# Mutations in a minibinder designed against a Demequina toxin

The target is a toxin from Demequina, or possibly one domain of it.

Target sequence: MPIHWTPSADKHGIPRDEVLYAITHATVERQWPPAREGHAIVPRLYVGPSRLGTLEVLAEVGEGSVVIFHAMRLRTSTQTRLNEEGGNQP

Starting minibinder sequence: MSDEEVRRVMRTLSPEEPLLVAFFFRILRRLTPGGPSPEAERRILRAAMEYILRERAERAAAQ

Predicted structure:
């Protein structure tokens, strides 16, 4: 199973091993963007730990490959939208 | 790659390489909600060892 990294996955300077660690240990994994706005294939969001802090990672996960196309420190806007989509109460 | 070759590579993992194995199994569990079959586990382990060998080769070439 190949792992592909787009240029956009490297854009924010997160080391690839930290991205893999964050995916492996993610505490959040879900469709993103939330499906009702999207089309047939919707990426998966991972939120997980790293030595650089909590990361947000977007990947297309298929039977034959994984394509990682976004990785950066978790943004406040992303966390806020996760709280809204999950129905979490503070 | 044969099962014997997989076991041989597994005995040579650097401290960072078990992360790649764990990553491949995280993906397998995503793709198999009812749990992976033993055959699927063997296939993903082989894929992880092949990926590790490619990563080692690329690193050596880059210095």
């Amino acid at each position: 199973m190949p792992i592909h990294w787009t240029p956009s996955a490297d854009k924010h300077g997160i080391p690839r091993d930290e991205v893999l660690y964050a995916i492996t240990h993610a505490t959040v994994e879900r469709q993103w963007p939330p499906a009702r706005e999207g089309h047939a294939i919707v990426p998966r969001l991972y939120v997980g730990p790293s030595r650089l802090g909590t990361l947000e990672v977007l990947a297309e996960v298929g039977e034959g490959s994984v394509v990682i196309f976004h990785a950066m420190r978790l943004r406040t806007s992303t966390q806020t939208r996760l709280n809204e989509e999950g129905g979490n109460q503070p | 790659m044969s099962d014997e070759e997989v076991r041989r590579v597994m005995r040579t993992l650097s401290p960072e390489e078990p992360l790649l194995v764990a990553f491949f199994f995280r993906i397998l569990r995503r793709l198999t909600p009812g749990g992976p079959s033993p055959e699927a586990e063997r296939r993903i382990l082989r894929a992880a060892m092949e990926y590790i060998l490619r990563e080692r080769a690329e690193r050596a070439a880059a210095q």

All structures and effects on binding are computed rather than measured, reflecting how a structure prediction rates each interface.

## Step 1: A47R

Ala47, in the binder's third helix, only grazes the target's Met1. With arginine here, the design ranks far higher and becomes the running best. Arg47 lightly touches target Met1 and Glu63, while binder Leu31 gains contact with target Val61 and binder Phe24 loses target Ile3. Attraction to Glu63 may help, but such light contacts hardly explain so large a gain.

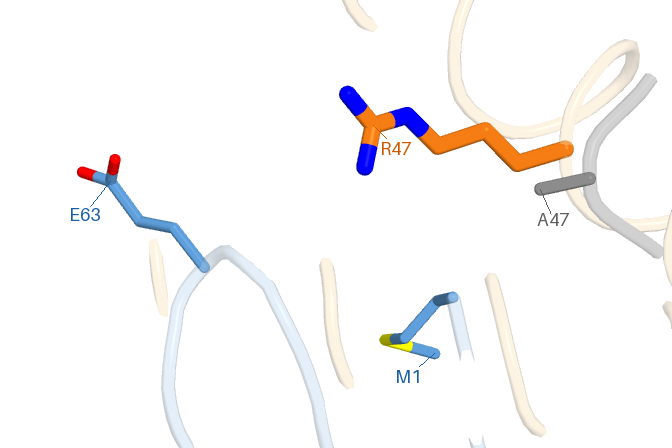
A47R beside target Met1 and Glu63, with the old side chain in gray, the new one in orange and target residues in blue. Here and below, any dashes link polar atoms that lie close in one sampled model; some don't hold up in repeat predictions, and the text doesn't count them.

## Step 2: I44Q and R47A

Binder Ile44, also in the third helix, has no lasting target contact, and Arg47 brushes target Met1 and Glu63. The pair of mutations ranks higher and is carried forward. Gln44 and the restored Ala47 both graze Met1. The running best now differs from the start only by I44Q, which therefore accounts for its advantage over the start. A polar residue may suit this edge of the interface, though the contacts reveal little.

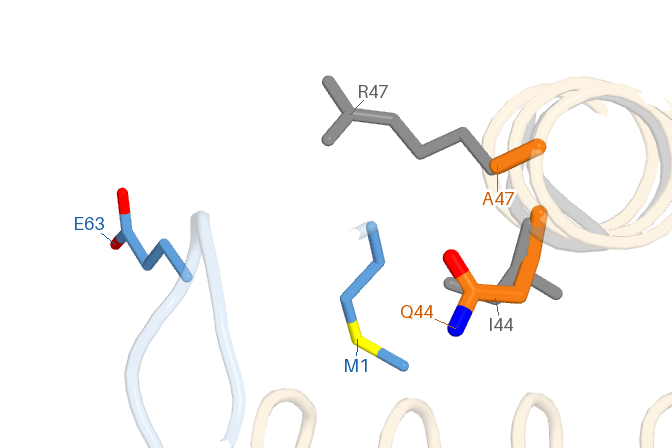
I44Q and R47A with target Met1 and Glu63.

## Step 3: R26Q

Arg26, in the binder's second helix, hydrogen-bonds to the backbone of target Ile23, Thr24 and Ala26, rests against Thr24 and forms a salt bridge with Glu29. Glutamine is predicted to diminish binding sharply, and the variant cannot be placed reliably on the target. Shorter and uncharged, glutamine probably cannot both reach the backbone oxygens at the end of the target helix and pair with Glu29.

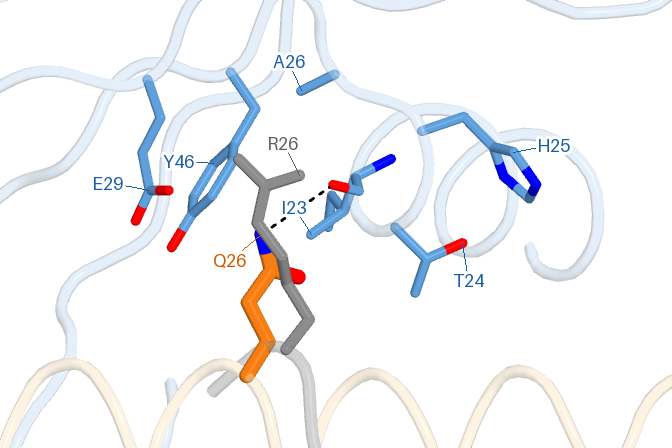
R26Q with target Ile23, Thr24, Ala26 and Glu29.

## Step 4: F23M and R26K

Binder Phe23 lies against a hydrophobic patch of target Met1, Ile3, Leu20, Ile23 and Val66, while Arg26 holds the neighboring backbone and Glu29. This variant comes out far behind in the prediction, with no dependable binding mode. Methionine lacks the broad ring, and lysine keeps the charge without arginine's spread of hydrogen-bond donors. Either loss could be responsible.

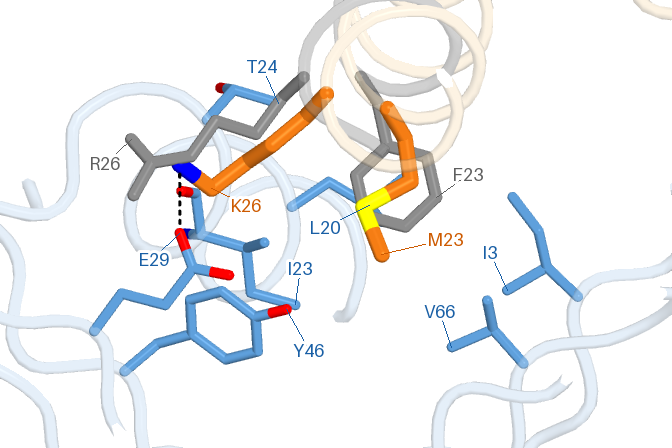
F23M and R26K with target Ile3, Leu20, Ile23, Thr24, Glu29 and Val66.

## Step 5: L19R and R29E

In the binder's second helix, Leu19 contacts target Leu20, Tyr21 and Thr24, whereas Arg29 makes no consistent contact with the target. Together the mutations are predicted to be strongly deleterious, and the docking becomes uncertain. A charge at position 19 plausibly disrupts a mostly nonpolar contact, although the charge reversal at binder position 29 may also contribute.

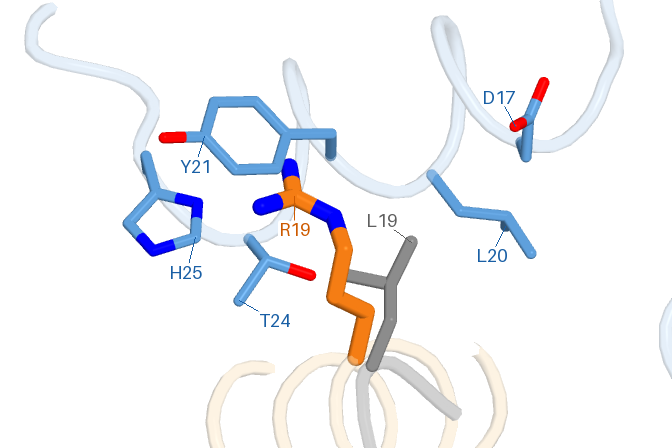
L19R, overlaid on the earlier design's pose, with target Leu20, Tyr21 and Thr24.

## Step 6: I27K and L31W

Binder Ile27 nestles against target Met1, Val61 and Val66, and Leu31, a helical turn further on, meets Val61 and Gly62. The double mutant ranks far worse and has no well-defined position on the target. Lysine would bring a charge into a hydrophobic patch, and tryptophan may be too bulky beside Gly62, but the two effects cannot be separated.

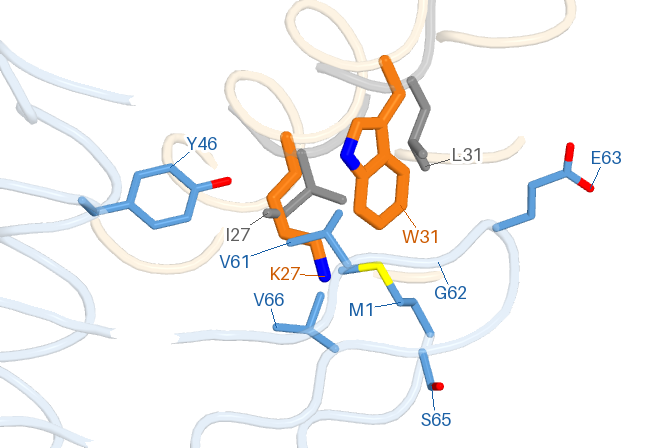
I27K and L31W, overlaid on the earlier design's pose, with target Met1, Val61, Gly62 and Val66.

## Step 7: R26N

Asparagine replaces binder Arg26, which links the backbone of target Ile23, Thr24 and Ala26 to the Glu29 side chain. The design ranks far lower, and the prediction settles on no clear complex. Asparagine is neutral and even shorter than glutamine, which supports the inference that polarity alone is insufficient here.

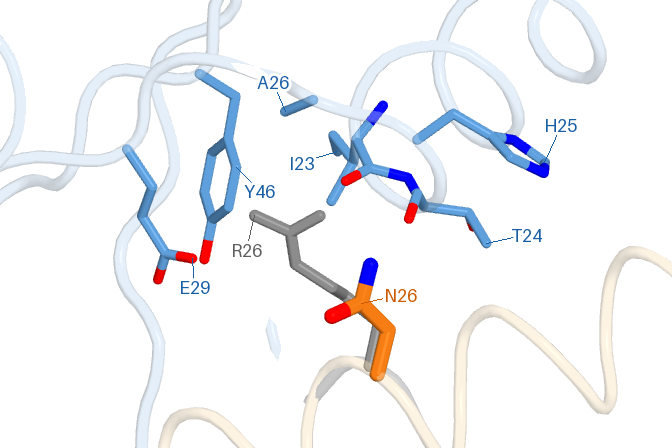
R26N, overlaid on the earlier design's pose, with target Ile23, Thr24, Ala26 and Glu29.

## Step 8: A22G and F23Y

Binder Ala22 skims target Thr24, and Phe23 covers the nonpolar patch around target Ile3, Leu20 and Ile23. A large drop in binding is predicted, and the binder's placement is unreliable. Tyrosine may bury its hydroxyl without a partner, while glycine tends to destabilize helices. Neither mutation is tested alone.

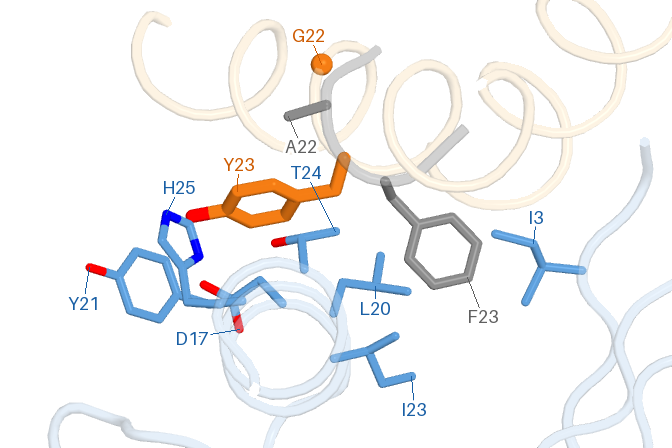
A22G and F23Y with target Ile3, Leu20, Ile23 and Thr24.

## Step 9: L19F

Binder Leu19, which sits against target Leu20, Tyr21 and Thr24, becomes phenylalanine. The variant ranks lower than the running best. Phe19 keeps Leu20 and Tyr21 but loses Thr24. Elsewhere, binder Phe24 gains target Ile3, Arg26 gains target Ala26, and Arg30 forms a salt bridge with target Glu29, yet these do not compensate. The flat ring probably fits this helical surface less well than leucine.

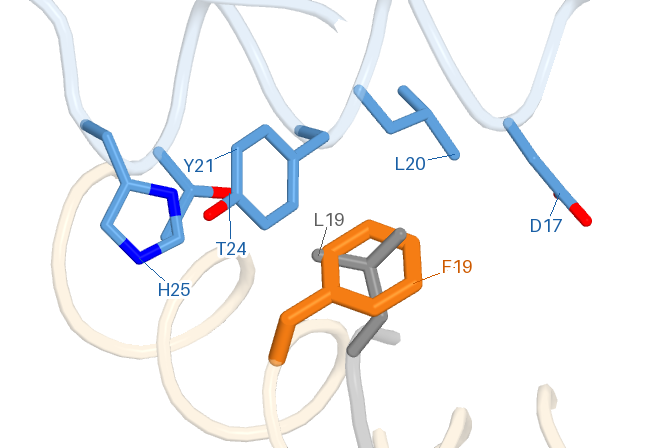
L19F with target Leu20, Tyr21 and Thr24.

## Step 10: R30S

Arg30, in the binder's second helix, presses against the like-charged target Arg44 and hydrogen-bonds to the backbone of target Pro90. Serine is predicted to boost binding, and the running best now carries I44Q and R30S. Ser30 hydrogen-bonds to target Glu29 and Tyr46, while binder Arg26 adds contact with target Ala26 and Leu31 with target Glu63. The small side chain likely relieves charge repulsion while satisfying nearby polar groups.

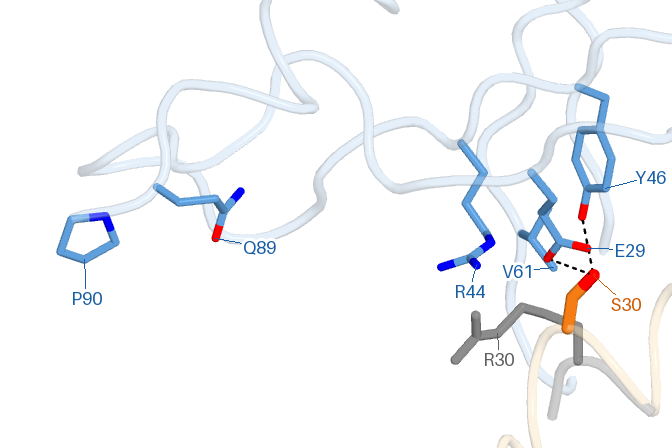
R30S with target Glu29, Arg44, Tyr46 and Pro90.

## Step 11: S30E and L31E

Binder Ser30 hydrogen-bonds to target Glu29 and Tyr46, and Leu31 lies along target Val61, Gly62 and Glu63. With glutamate at both positions, the design falls far behind in the prediction and lacks a trustworthy pose. The new charges could be repelled by target Glu29 and Glu63, and the nonpolar contact with Val61 would probably suffer. Their separate contributions are unknown.

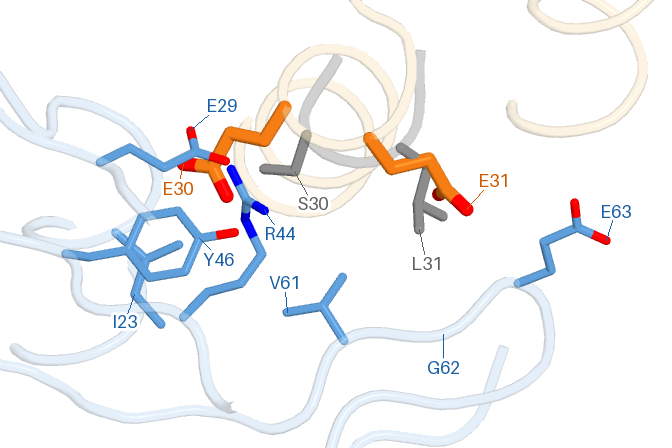
S30E and L31E, overlaid on the earlier design's pose, with target Glu29, Tyr46, Val61 and Glu63.

## Step 12: L20M and R26M

The binder's Leu20 makes only glancing contact with the target's Leu20, whereas Arg26 engages target Ile23, Thr24, Ala26 and Glu29. The two methionines are predicted to be highly deleterious, leaving the complex unresolved. Met26 can supply neither the side-chain hydrogen bonds nor the salt bridge. Given steps 3 and 7, it is the likelier cause, though L20M is not isolated.

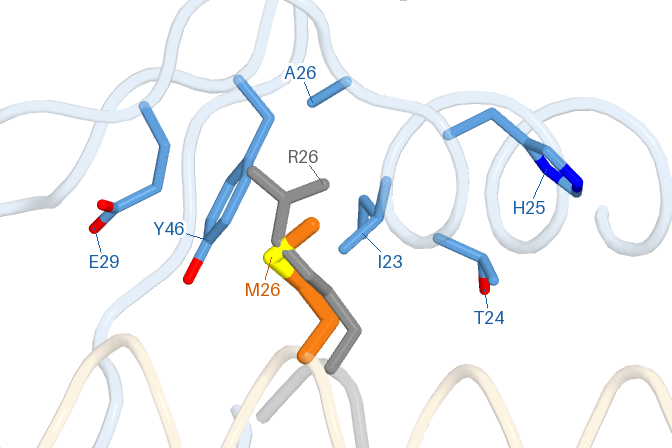
R26M with target Ile23, Thr24, Ala26 and Glu29.

## Step 13: I27F

Phenylalanine takes the place of binder Ile27, which fits among target Met1, Val61 and Val66. This mutation ranks far worse, and no reliable arrangement of the two chains emerges. Because the side chain remains hydrophobic, size or shape is the probable problem: the ring may not fit the space that isoleucine fills.

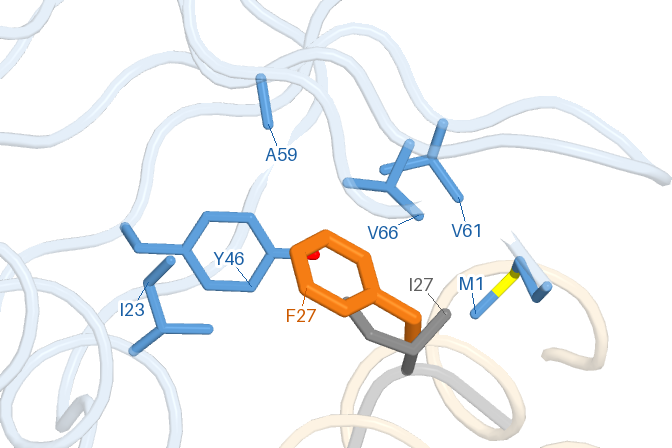
I27F with target Met1, Val61 and Val66.

## Step 14: F24E

Phe24, in the binder's second helix, rests on target Met1. Glutamate here is predicted to diminish binding greatly. Glu24 still touches Met1 and adds a hydrogen bond to its backbone, while binder Phe23 gains target Val66 and binder Tyr51 gains Met1. The added contacts apparently cannot offset the cost of replacing an aromatic ring with a charge beside a hydrophobic patch.

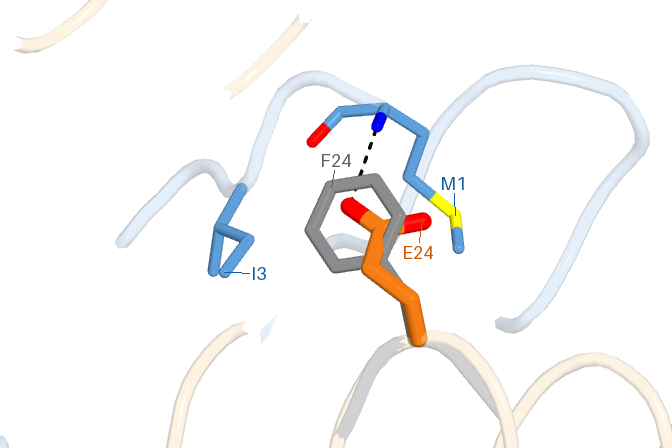
F24E with target Met1 and Ile3.

## Step 15: F23V and A47V

Binder Phe23 contacts target Ile3, Leu20 and Ile23, and Ala47 is only just in reach of target Met1. The design with valine at both sites ranks far lower. Val23 retains only Leu20, and binder Leu31 loses target Gly62 and Glu63, although Val47 sits more firmly on Met1 and binder Ala22 on target Thr24. An underfilled patch at position 23 is a plausible cause, but A47V may share responsibility.

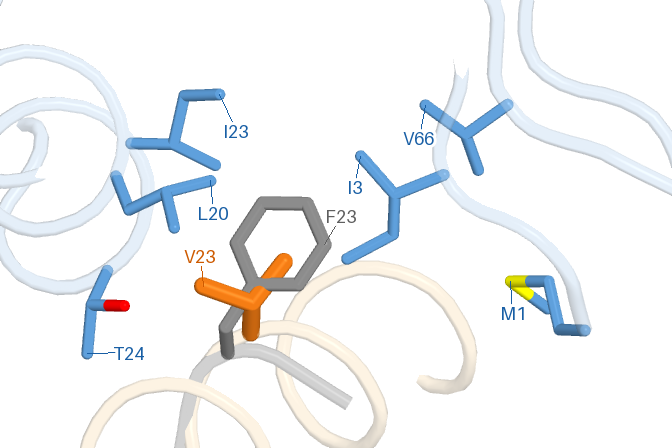
F23V with target Ile3, Leu20 and Ile23.

## Step 16: F23E

Binder Phe23, whose ring meets target Ile3, Leu20 and Ile23, is now mutated alone, to glutamate. The prediction puts this variant far behind and cannot locate it on the target with confidence. A carboxylate facing these aliphatic side chains would likely shed water without finding a polar partner, while also giving up the ring's hydrophobic contact.

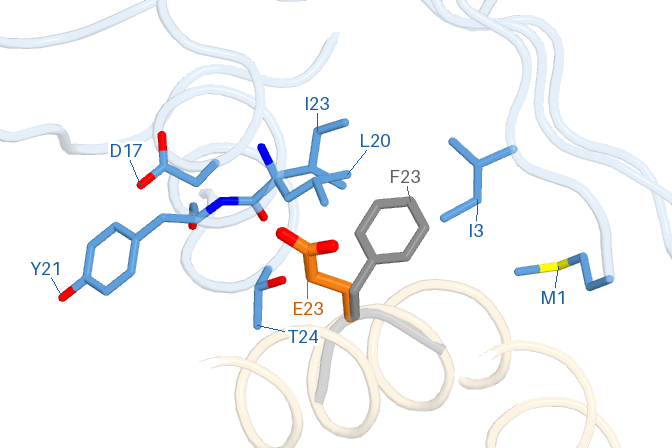
F23E, overlaid on the earlier design's pose, with target Ile3, Leu20 and Ile23.

## Step 17: P18V and S30R

Pro18, early in the binder's second helix, has no persistent target contact, and Ser30 bonds to target Glu29 and Tyr46. The combination ranks much worse. Val18 also stays clear of the target, and Arg30 again crowds target Arg44. Binder Leu19 loses target Leu20 and Tyr21, Phe23 loses target Ile3 and gains Tyr46, and Ala47 forms a backbone hydrogen bond with target Met1, suggesting a shifted pose. Renewed repulsion fits step 10, but the drop exceeds that step's gain, so P18V may matter too.

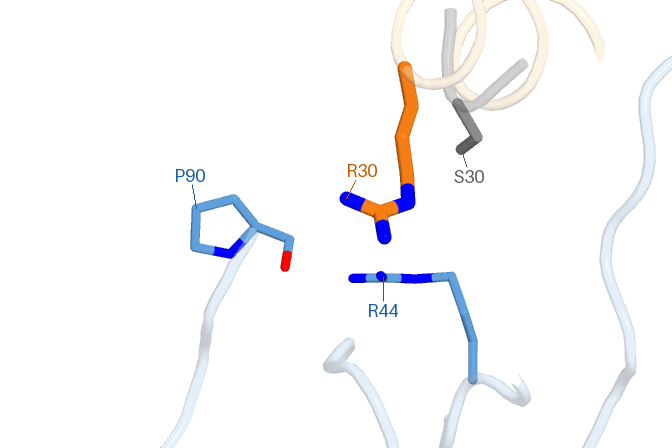
S30R with target Arg44 and Pro90, the old binder overlaid on the new pose.

## Step 18: F24W and Q44W

Binder Phe24 leans on target Met1, which Gln44 touches lightly. Two tryptophans are predicted to be strongly deleterious. Trp24 keeps Met1, but Trp44 makes no stable target contact. Binder Arg26 loses its hydrogen bond to target Ile23, Ile27 loses Met1, and Leu31 loses target Glu63. The extra bulk may displace the second helix, though neither mutation can be singled out.

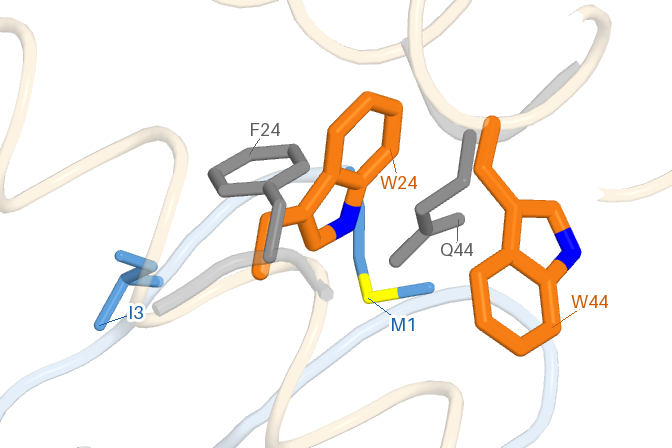
F24W and Q44W with target Met1 and Ile3.

## Step 19: L19V

Valine replaces binder Leu19, which spans target Leu20, Tyr21 and Thr24. The variant comes out behind in the prediction and is not kept. Val19 only brushes Thr24 and appears too short to reach the other residues. Together with L19F, this suggests that leucine's length and shape both matter.

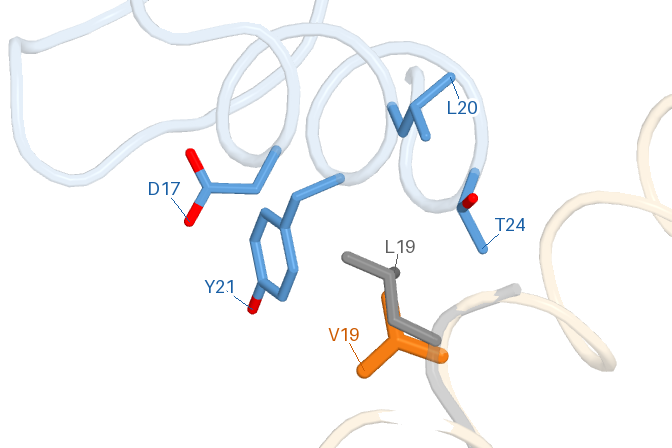
L19V with target Leu20, Tyr21 and Thr24.

## Final design

The best design overall is that of step 10, carrying I44Q and R30S. It ranks far higher than the starting design, and its interface is predicted with confidence.

Final sequence: MSDEEVRRVMRTLSPEEPLLVAFFFRILRSLTPGGPSPEAERRQLRAAMEYILRERAERAAAQ

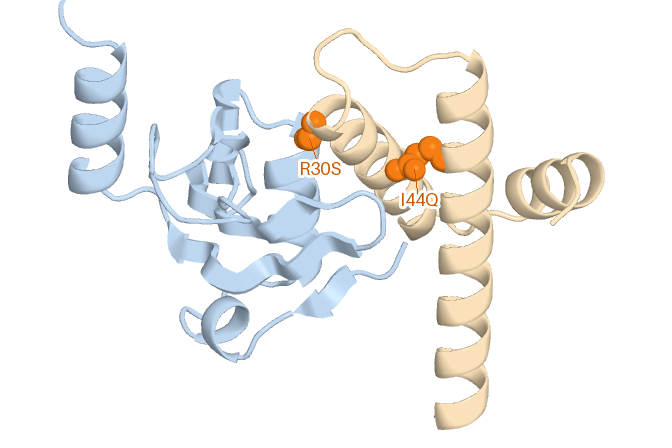
The final complex, with the target in pale blue, the binder in pale orange and the side chains that differ from the start as orange spheres.

## What the predictions favor against this target

The predictions favor a helix, here the binder's second, that combines closely fitted hydrophobic side chains with a polar anchor. The anchor is binder Arg26, which hydrogen-bonds to the backbone of target Ile23, Thr24 and Ala26 and pairs with Glu29. Every variant that replaces it ranks far lower.

The hydrophobic positions appear to need particular shapes. The favored binder residues are leucine at 19 against target Leu20, Tyr21 and Thr24, phenylalanine at 23 against Ile3, Leu20 and Ile23, and isoleucine at 27 against Met1, Val61 and Val66. Binder Phe24 and Tyr51 cover target Met1 and Ile3 respectively, and Leu31 covers Val61 to Glu63, although Tyr51 is never varied and Leu31 only in pairs. At the margin, the predictions prefer a small polar serine at binder position 30, facing target Glu29 and Tyr46, and glutamine over isoleucine at 44.

The changes to avoid are charges on the hydrophobic face, a ring at binder position 19 or 27, a shorter side chain at 19, loss of Arg26, and an arginine at 30 beside the target's Arg44.